Biochemist: An arginine on a helix of our target, a DUF4365 domain-containing protein, meets aspartates from an 85-residue minibinder.

The target sequence is MLDQRNHQDTFAEQYVRALAAAAGVRVYEDDDGLLGFRYPEKSGYLASPAIDVRVMSCATPSYQGPDLLFSGLDEVAYNELVEGPFLVPRHLFVVVVPQEGDRYAQVRTEGLTLGRLCYHRGFEDEQPIASPSATRPTTVRVPLGNVLTARSLRELAGRSA

The binder starts as SDSADLLAALAKADDVLSDEEIEKVKEKIKKLLKKYQKENPDELSKEDLKNFIKVVEEPKSLEQIFIYAQRKSDNLIDIFKEALN

Predicted starting complex, target first:
Amino acid sequence: MLDQRNHQDTFAEQYVRALAAAAGVRVYEDDDGLLGFRYPEKSGYLASPAIDVRVMSCATPSYQGPDLLFSGLDEVAYNELVEGPFLVPRHLFVVVVPQEGDRYAQVRTEGLTLGRLCYHRGFEDEQPIASPSATRPTTVRVPLGNVLTARSLRELAGRSA
Amino acid sequence: SDSADLLAALAKADDVLSDEEIEKVKEKIKKLLKKYQKENPDELSKEDLKNFIKVVEEPKSLEQIFIYAQRKSDNLIDIFKEALN
């Protein structure tokens, strides 16, 4: 039996993988603990991702105006998304999950519903934190307009317009 | 349901409409939001309207904008129906 945190993290990763499968987006797992994504165009033979993603989750979201306030990253983890150079852009995906694990998925006659929504952001205009501490949290604003859908995932993953 | 059907229609519109046609839909959404706010200031504040307009003006799909709207109020669904017509 998974403990509550491991259960939550496992579910959040599978939420994103299910959406990628539905979107036709190839998933890459690398040694840095990031998921890579590539929307295969005509060939489908591309060996590398178009983006690398840190997937995180949140059961008790905080909101301010049009933003989710996410505090699950320490300063070192934040800098891993910000401080390049990177071969591909790095993004944060935050899956907002139900508080109770027995609510993660609901099977109904019209289909399987996975709760709740995933939000995303990049870090191209951000500056790394000086002298980062693995014990100090940081707050990341994630726009609520940045909902991860099959379409937005394809676009992030390199689909030509 | 009505919401699920509209979400599917918006996702299809995102795929089939030109950039120009999508901008026309977004302009209609903004106009209808402004009217709704004037008629329902307790449900949608002026600050809420400002934030919503910012989301509509960003390079977001109609599907993403609708999901943002649903988080605010299910009463906004008819705005999206009218904007597609």
């Amino acid at each position: 039996m998974l403990d509550q945190r491991n259960h939550q993290d496992t579910f959040a990763e599978q939420y994103v993988r299910a959406l990628a499968a539905a979107a036709g987006v190839r998933v890459y797992e690398d040694d840095d603990g990031l998921l890579g994504f590539r929307y295969p165009e005509k060939s489908g033979y591309l060996a590398s991702p178009a983006i690398d993603v840190r997937v995180m989750s949140c059961a008790t979201p905080s909101y301010q105006g049009p933003d989710l306030l996410f505090s699950g990253l320490d300063e070192v983890a934040y800098n891993e998304l910000v401080e390049g150079p990177f071969l591909v852009p790095r993004h944060l995906f935050v899956v907002v999950v139900p508080q109770e694990g027995d609510r993660y998925a609901q099977v109904r006659t019209e289909g399987l519903t996975l709760g709740r929504l995933c939000y995303h952001r990049g870090f191209e205009d951000e500056q790394p934190i000086a002298s980062p501490s693995a014990t100090r949290p940081t707050t990341v604003r994630v726009p609520l307009g940045n909902v991860l859908t099959a379409r937005s995932l394809r676009e992030l993953a390199g689909r030509s317009a | 349901s009505d919401s699920a059907d509209l979400l599917a229609a918006l996702a299809k519109a995102d795929d089939v409409l030109s950039d120009e046609e999508i901008e026309k839909v977004k302009e209609k959404i903004k106009k209808l939001l402004k009217k709704y706010q004037k008629e329902n200031p307790d449900e949608l504040s002026k600050e809420d309207l400002k934030n919503f307009i910012k989301v509509v003006e960003e390079p977001k799909s109609l599907e993403q904008i609708f999901i943002y709207a649903q988080r605010k109020s299910d009463n906004l669904i008819d705005i999206f129906k009218e904007a597609l017509n």

How do they fit together?

Structural biologist: Binder Asp14 and Asp15, in helix 1, engage that arginine, Arg151, while helix 4 lies across target Leu117, Leu144 and Val147. All structures and binding changes here are predictions, not measurements.

Biochemist: The first step is Q64E, in helix 4. Binder Gln64 hydrogen-bonds to the backbone of target Val147. What happens?

Structural biologist: It outperforms the start in silico and becomes the running best. Glu64 rests against Val147 and hydrogen-bonds to target Ser152 instead, which may outweigh lost packing against target Asn146 and Tyr63.

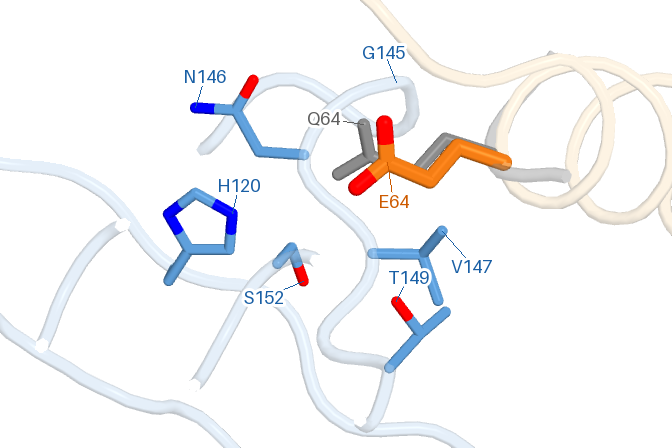
Q64E is shown near target Val147 and Ser152, with the old side chain gray, the new one orange and target residues blue. Throughout, dashed lines are the polar contacts of just the one model drawn; the text goes by what most predictions agree on, which may be fewer bonds.

Biochemist: And S61H? Ser61, in the binder loop before helix 4, only grazes target Arg151.

Structural biologist: That comes out ahead in the prediction and is kept. His61 lies against target Arg151 and Glu155 and hydrogen-bonds to the latter, so the polar ring's reach probably helps. Binder Ala11 also gains a backbone hydrogen bond to Arg151, and the contact with target Tyr63 returns.

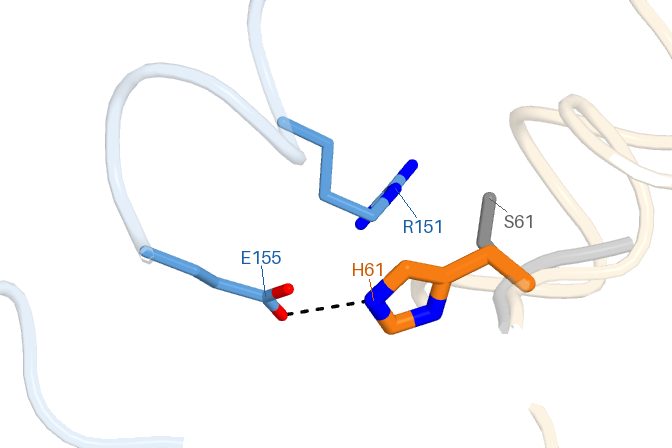
S61H is shown with target Arg151 and Glu155.

Biochemist: Binder Arg71, in helix 4, leans on target Tyr63 and Leu144. What does R71M do?

Structural biologist: The prediction is about level, so arginine stays. Methionine only brushes target Tyr119 and Leu144, suggesting that the arginine's packing contributes little.

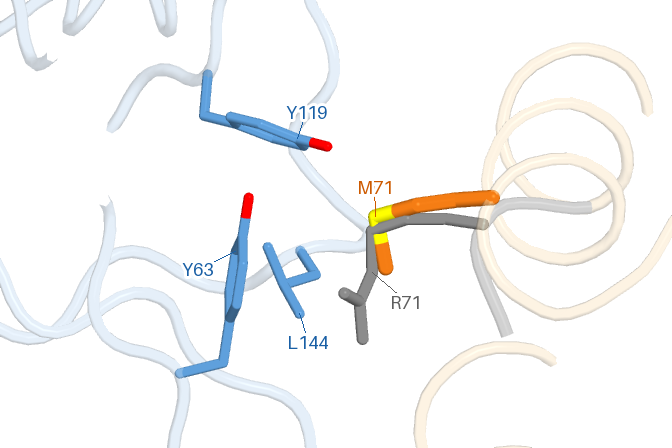
R71M appears beside target Tyr63, Tyr119 and Leu144.

Biochemist: What about P59T? Pro59, in the binder loop, has no lasting contact with the target.

Structural biologist: It comes out far ahead in the prediction and joins the running best. Thr59 settles against target Gly145. That hardly explains so large a gain; perhaps removing proline's backbone constraint lets the loop fit better.

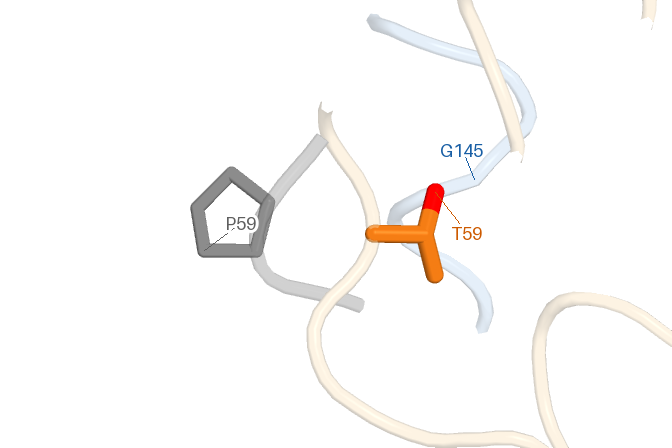
P59T is shown near target Gly145, with the old binder laid onto the new pose.

Biochemist: H61E replaces the binder histidine touching target Arg151 and Glu155. How does it fare?

Structural biologist: It underperforms badly in silico, and His61 stays. No reliable binding arrangement emerges, so repulsion from Glu155 is only a plausible guess.

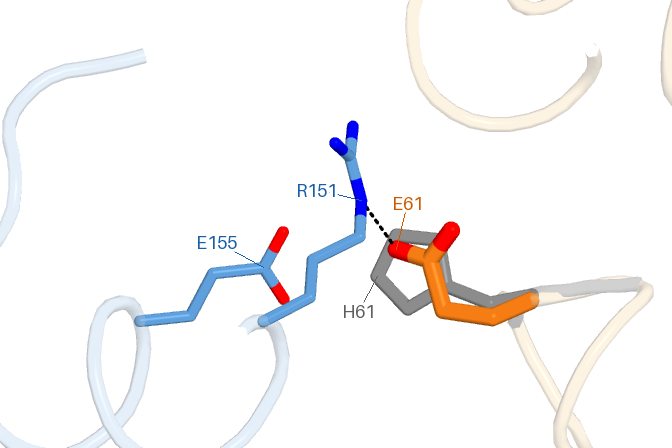
H61E appears with target Arg151 and Glu155.

Biochemist: And E57D, in helix 3, where binder Glu57 makes no persistent target contact?

Structural biologist: Essentially a tie in silico, so Glu57 remains. Aspartate doesn't engage the target either, and it preserves the charge.

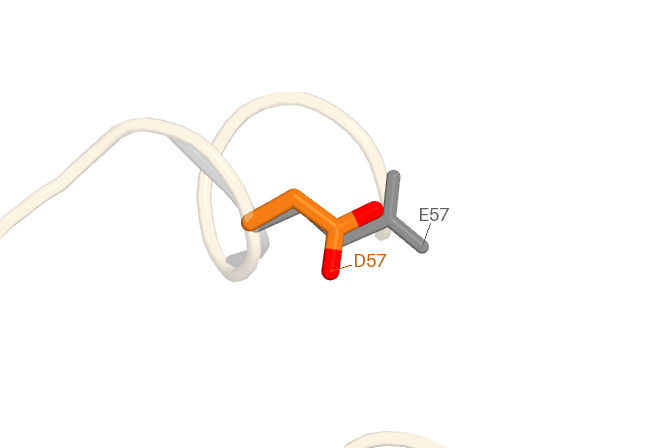
E57D is shown with no target residue near enough to draw.

Biochemist: E64Q restores the original glutamine. By now binder Glu64 just rests on target Val147. What follows?

Structural biologist: The two finish about even in the prediction, and Glu64 is retained. Glutamine recovers its hydrogen bond to the Val147 backbone, and binder Glu63 gains one to target Thr149. Glutamate's earlier advantage apparently depends on its surroundings.

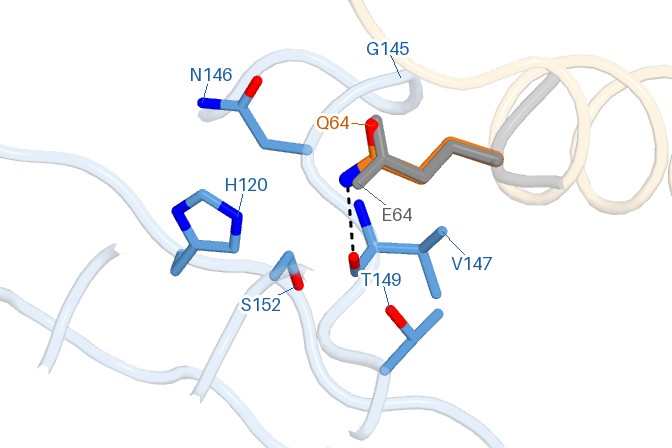
E64Q is drawn with target Val147, Thr149 and Ser152.

Biochemist: Binder Tyr68, in helix 4, sits against target Leu144. What of Y68H?

Structural biologist: It comes out behind in the prediction and is dropped. Histidine still touches Leu144, and binder Val55 reaches target Pro66, but binder Glu64 leaves target Val147. A smaller, more polar ring probably covers the leucine less well.

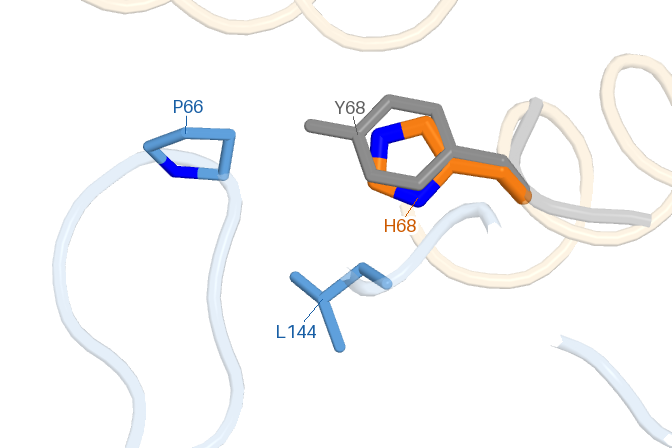
Y68H is shown beside target Pro66 and Leu144.

Biochemist: N51M changes helix 3, where binder Asn51 lies against target Gly65 and Pro66. The result?

Structural biologist: The mutation underperforms in silico, so Asn51 stays. Methionine touches the same residues, leaving the loss unexplained by contacts.

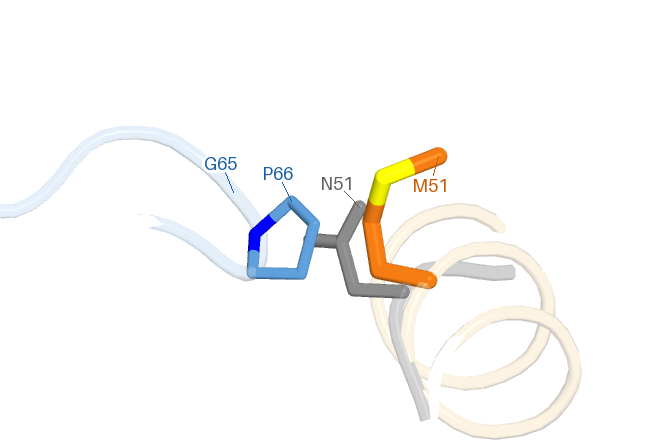
N51M appears with target Gly65 and Pro66.

Biochemist: Binder Glu63, in helix 4, touches target Thr149 and forms a salt bridge with Arg151. How does E63F do?

Structural biologist: It comes out far behind in the prediction and is discarded. The complex has no dependable pose to inspect, but a bulky, uncharged ring presumably cannot replace that salt bridge.

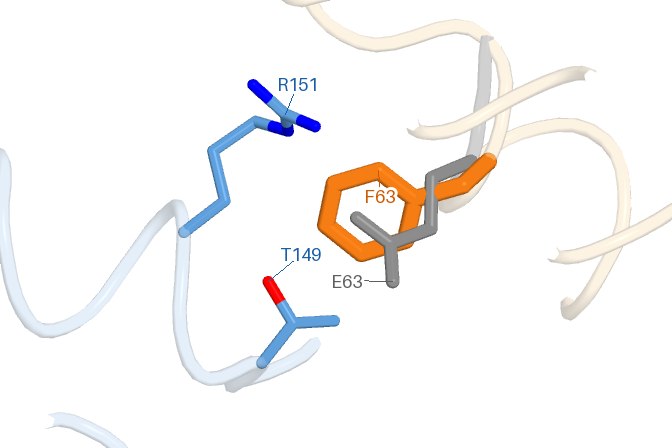
E63F is laid onto the earlier design's pose, beside target Thr149 and Arg151.

Biochemist: Binder Asp15 also forms a salt bridge with target Arg151. What happens with D15W?

Structural biologist: In silico it underperforms by a wide margin, so Asp15 remains. Tryptophan merely skims target Arg151 and Arg154. Binder Asp14 and His61 gain hydrogen bonds to Arg151, but Ala11 loses its own, and Glu63's salt bridge goes too. Lost charge pairing is the likely cost.

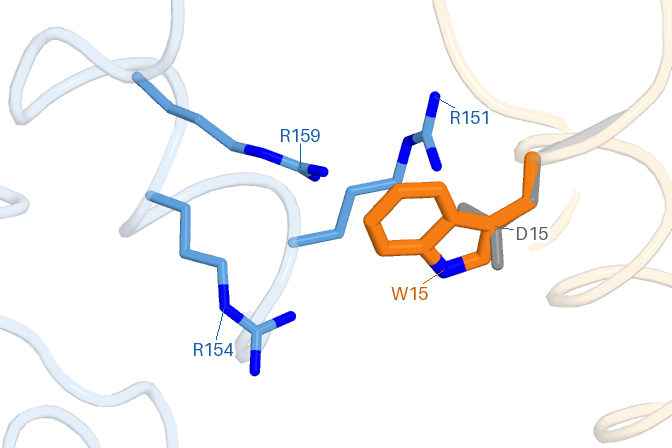
D15W is shown near target Arg151, Arg154 and Arg159.

Biochemist: And H61K, at the binder histidine spanning target Arg151 and Glu155?

Structural biologist: That step comes out far behind in the prediction and isn't kept. Lysine forms a salt bridge with Glu155, but Arg151 loses interactions with binder Ala11, Asp14 and Glu63. A nearby positive charge may displace the arginine.

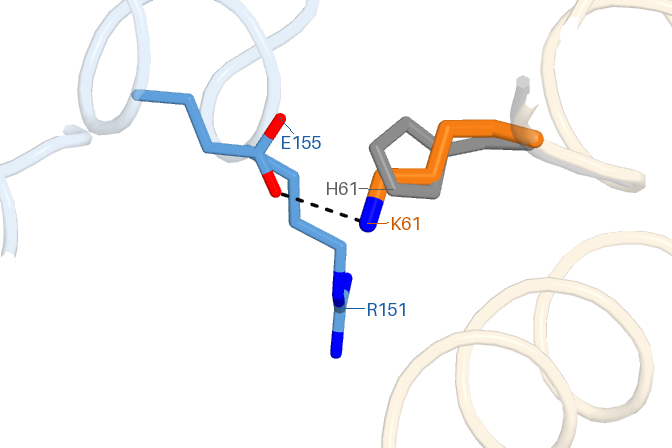
H61K is drawn beside target Arg151 and Glu155.

Biochemist: What about E64Y, where binder Glu64 touches target Val147?

Structural biologist: It underperforms heavily in silico, leaving Glu64 in place. Tyrosine contacts target Val147, Thr149 and Ser152, hydrogen-bonding to Thr149 and the Ser152 backbone. Yet binder Asp14, His61 and Glu63 lose packing against target Arg151, Glu155 and Thr149, respectively. The large ring seems to gain contacts at their expense.

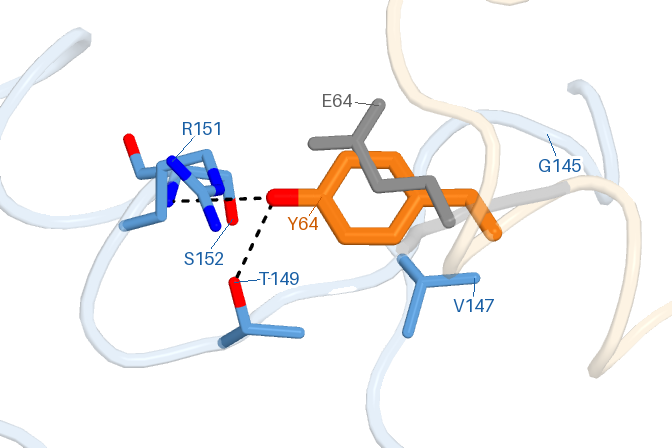
E64Y appears among target Val147, Thr149, Arg151 and Ser152.

Biochemist: E63H swaps out the binder glutamate that meets target Thr149 and Arg151. Where does it land?

Structural biologist: Far behind the running best in the prediction, so it is set aside. Histidine touches both and hydrogen-bonds to Thr149, but the salt bridge is gone, and helix 1's contacts with Arg151 rearrange. Polarity evidently seems a poor substitute for negative charge.

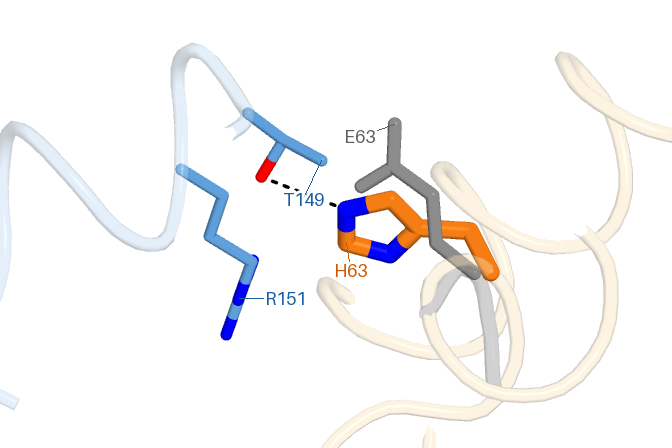
E63H is shown with target Thr149 and Arg151.

Biochemist: And E63P, replacing that same salt-bridging glutamate?

Structural biologist: Proline underperforms in silico, though less severely, and Glu63 stays. It has no stable target contact, while binder Glu64 now touches and hydrogen-bonds to target Thr149, possibly offsetting part of the loss.

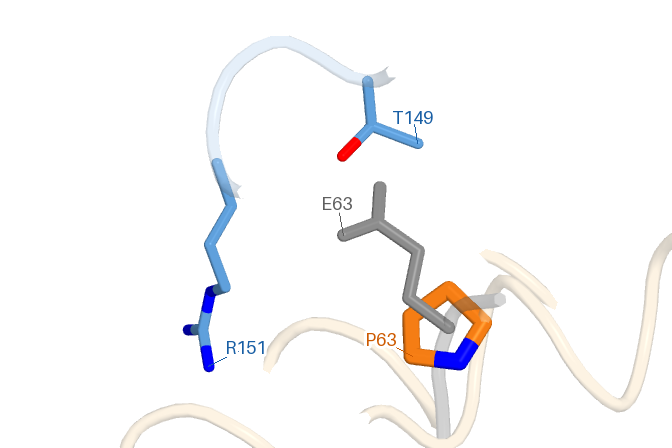
E63P is drawn near target Thr149 and Arg151.

Biochemist: Binder His61 rests on target Arg151 and hydrogen-bonds to Glu155. What does H61L bring?

Structural biologist: The design comes out far behind in the prediction, so histidine is retained. Leucine keeps the Arg151 contact but loses Glu155, although binder Glu64 gains a hydrogen bond to target Ser152. Together with the other variants, this suggests that position 61 needs to engage both Arg151 and Glu155.

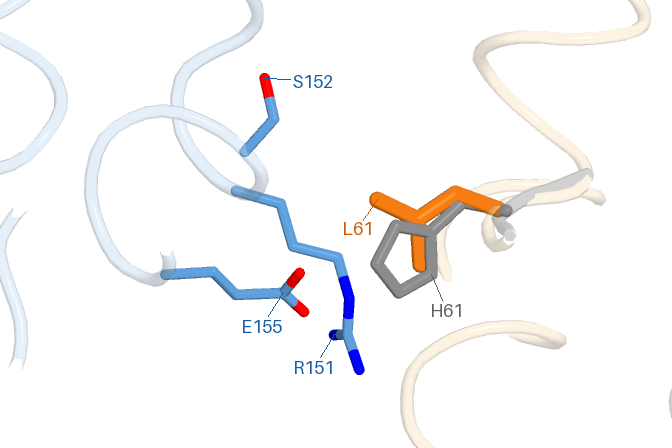
H61L appears beside target Arg151, Ser152 and Glu155.

Biochemist: How about N51D, with binder Asn51 against target Gly65 and Pro66?

Structural biologist: It roughly matches the running best in silico, and Asn51 stays. Aspartate keeps those contacts. Given the methionine result, a short polar side chain may matter more here than charge.

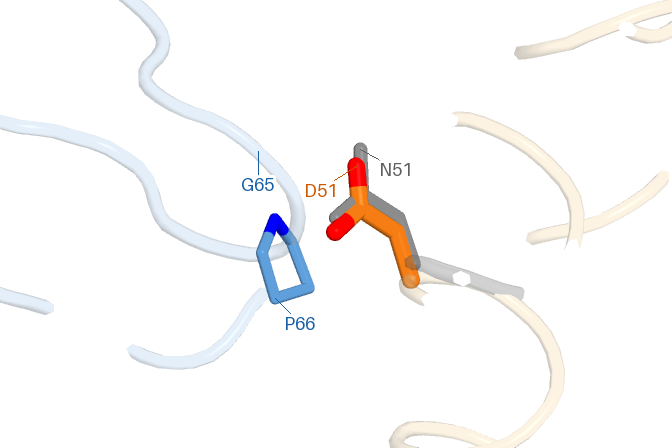
N51D is shown beside target Gly65 and Pro66.

Biochemist: Which design is best overall?

Structural biologist: The one carrying P59T/S61H/Q64E. It far outperforms the start in silico, and its interface is confidently predicted.

Its sequence is SDSADLLAALAKADDVLSDEEIEKVKEKIKKLLKKYQKENPDELSKEDLKNFIKVVEETKHLEEIFIYAQRKSDNLIDIFKEALN

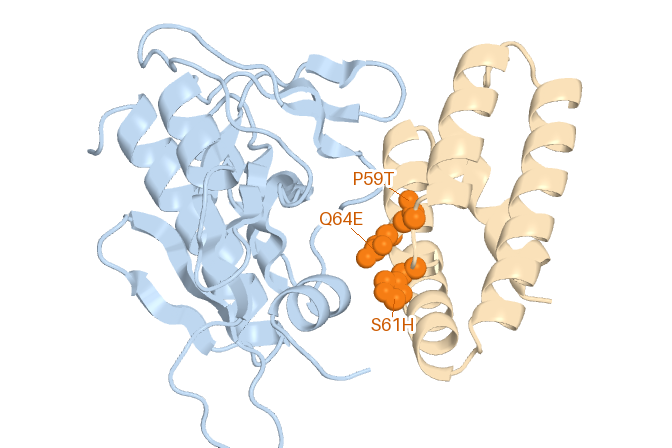
The final complex shows the target in pale blue and the binder in pale orange, with the P59T/S61H/Q64E side chains as orange spheres.

Biochemist: So what does this target want from a binder?

Structural biologist: The predictions favor surrounding target Arg151 with acidic side chains at binder positions 15 and 63, plus a histidine at 61 that also reaches target Glu155. They prefer threonine to proline at binder position 59, tyrosine to histidine at 68, and asparagine or aspartate at 51. Glutamate or glutamine serves at 64 once the loop has changed. Binder Ile67 covers target Leu117 and Val147 but is untested, while positions 57 and 71 tolerate the mutations tried.

They disfavor removing the acids at 15 or 63, putting glutamate, lysine or leucine at 61, and placing a bulky ring at 64. New contacts appear to be worth little when they disturb the arrangement around Arg151.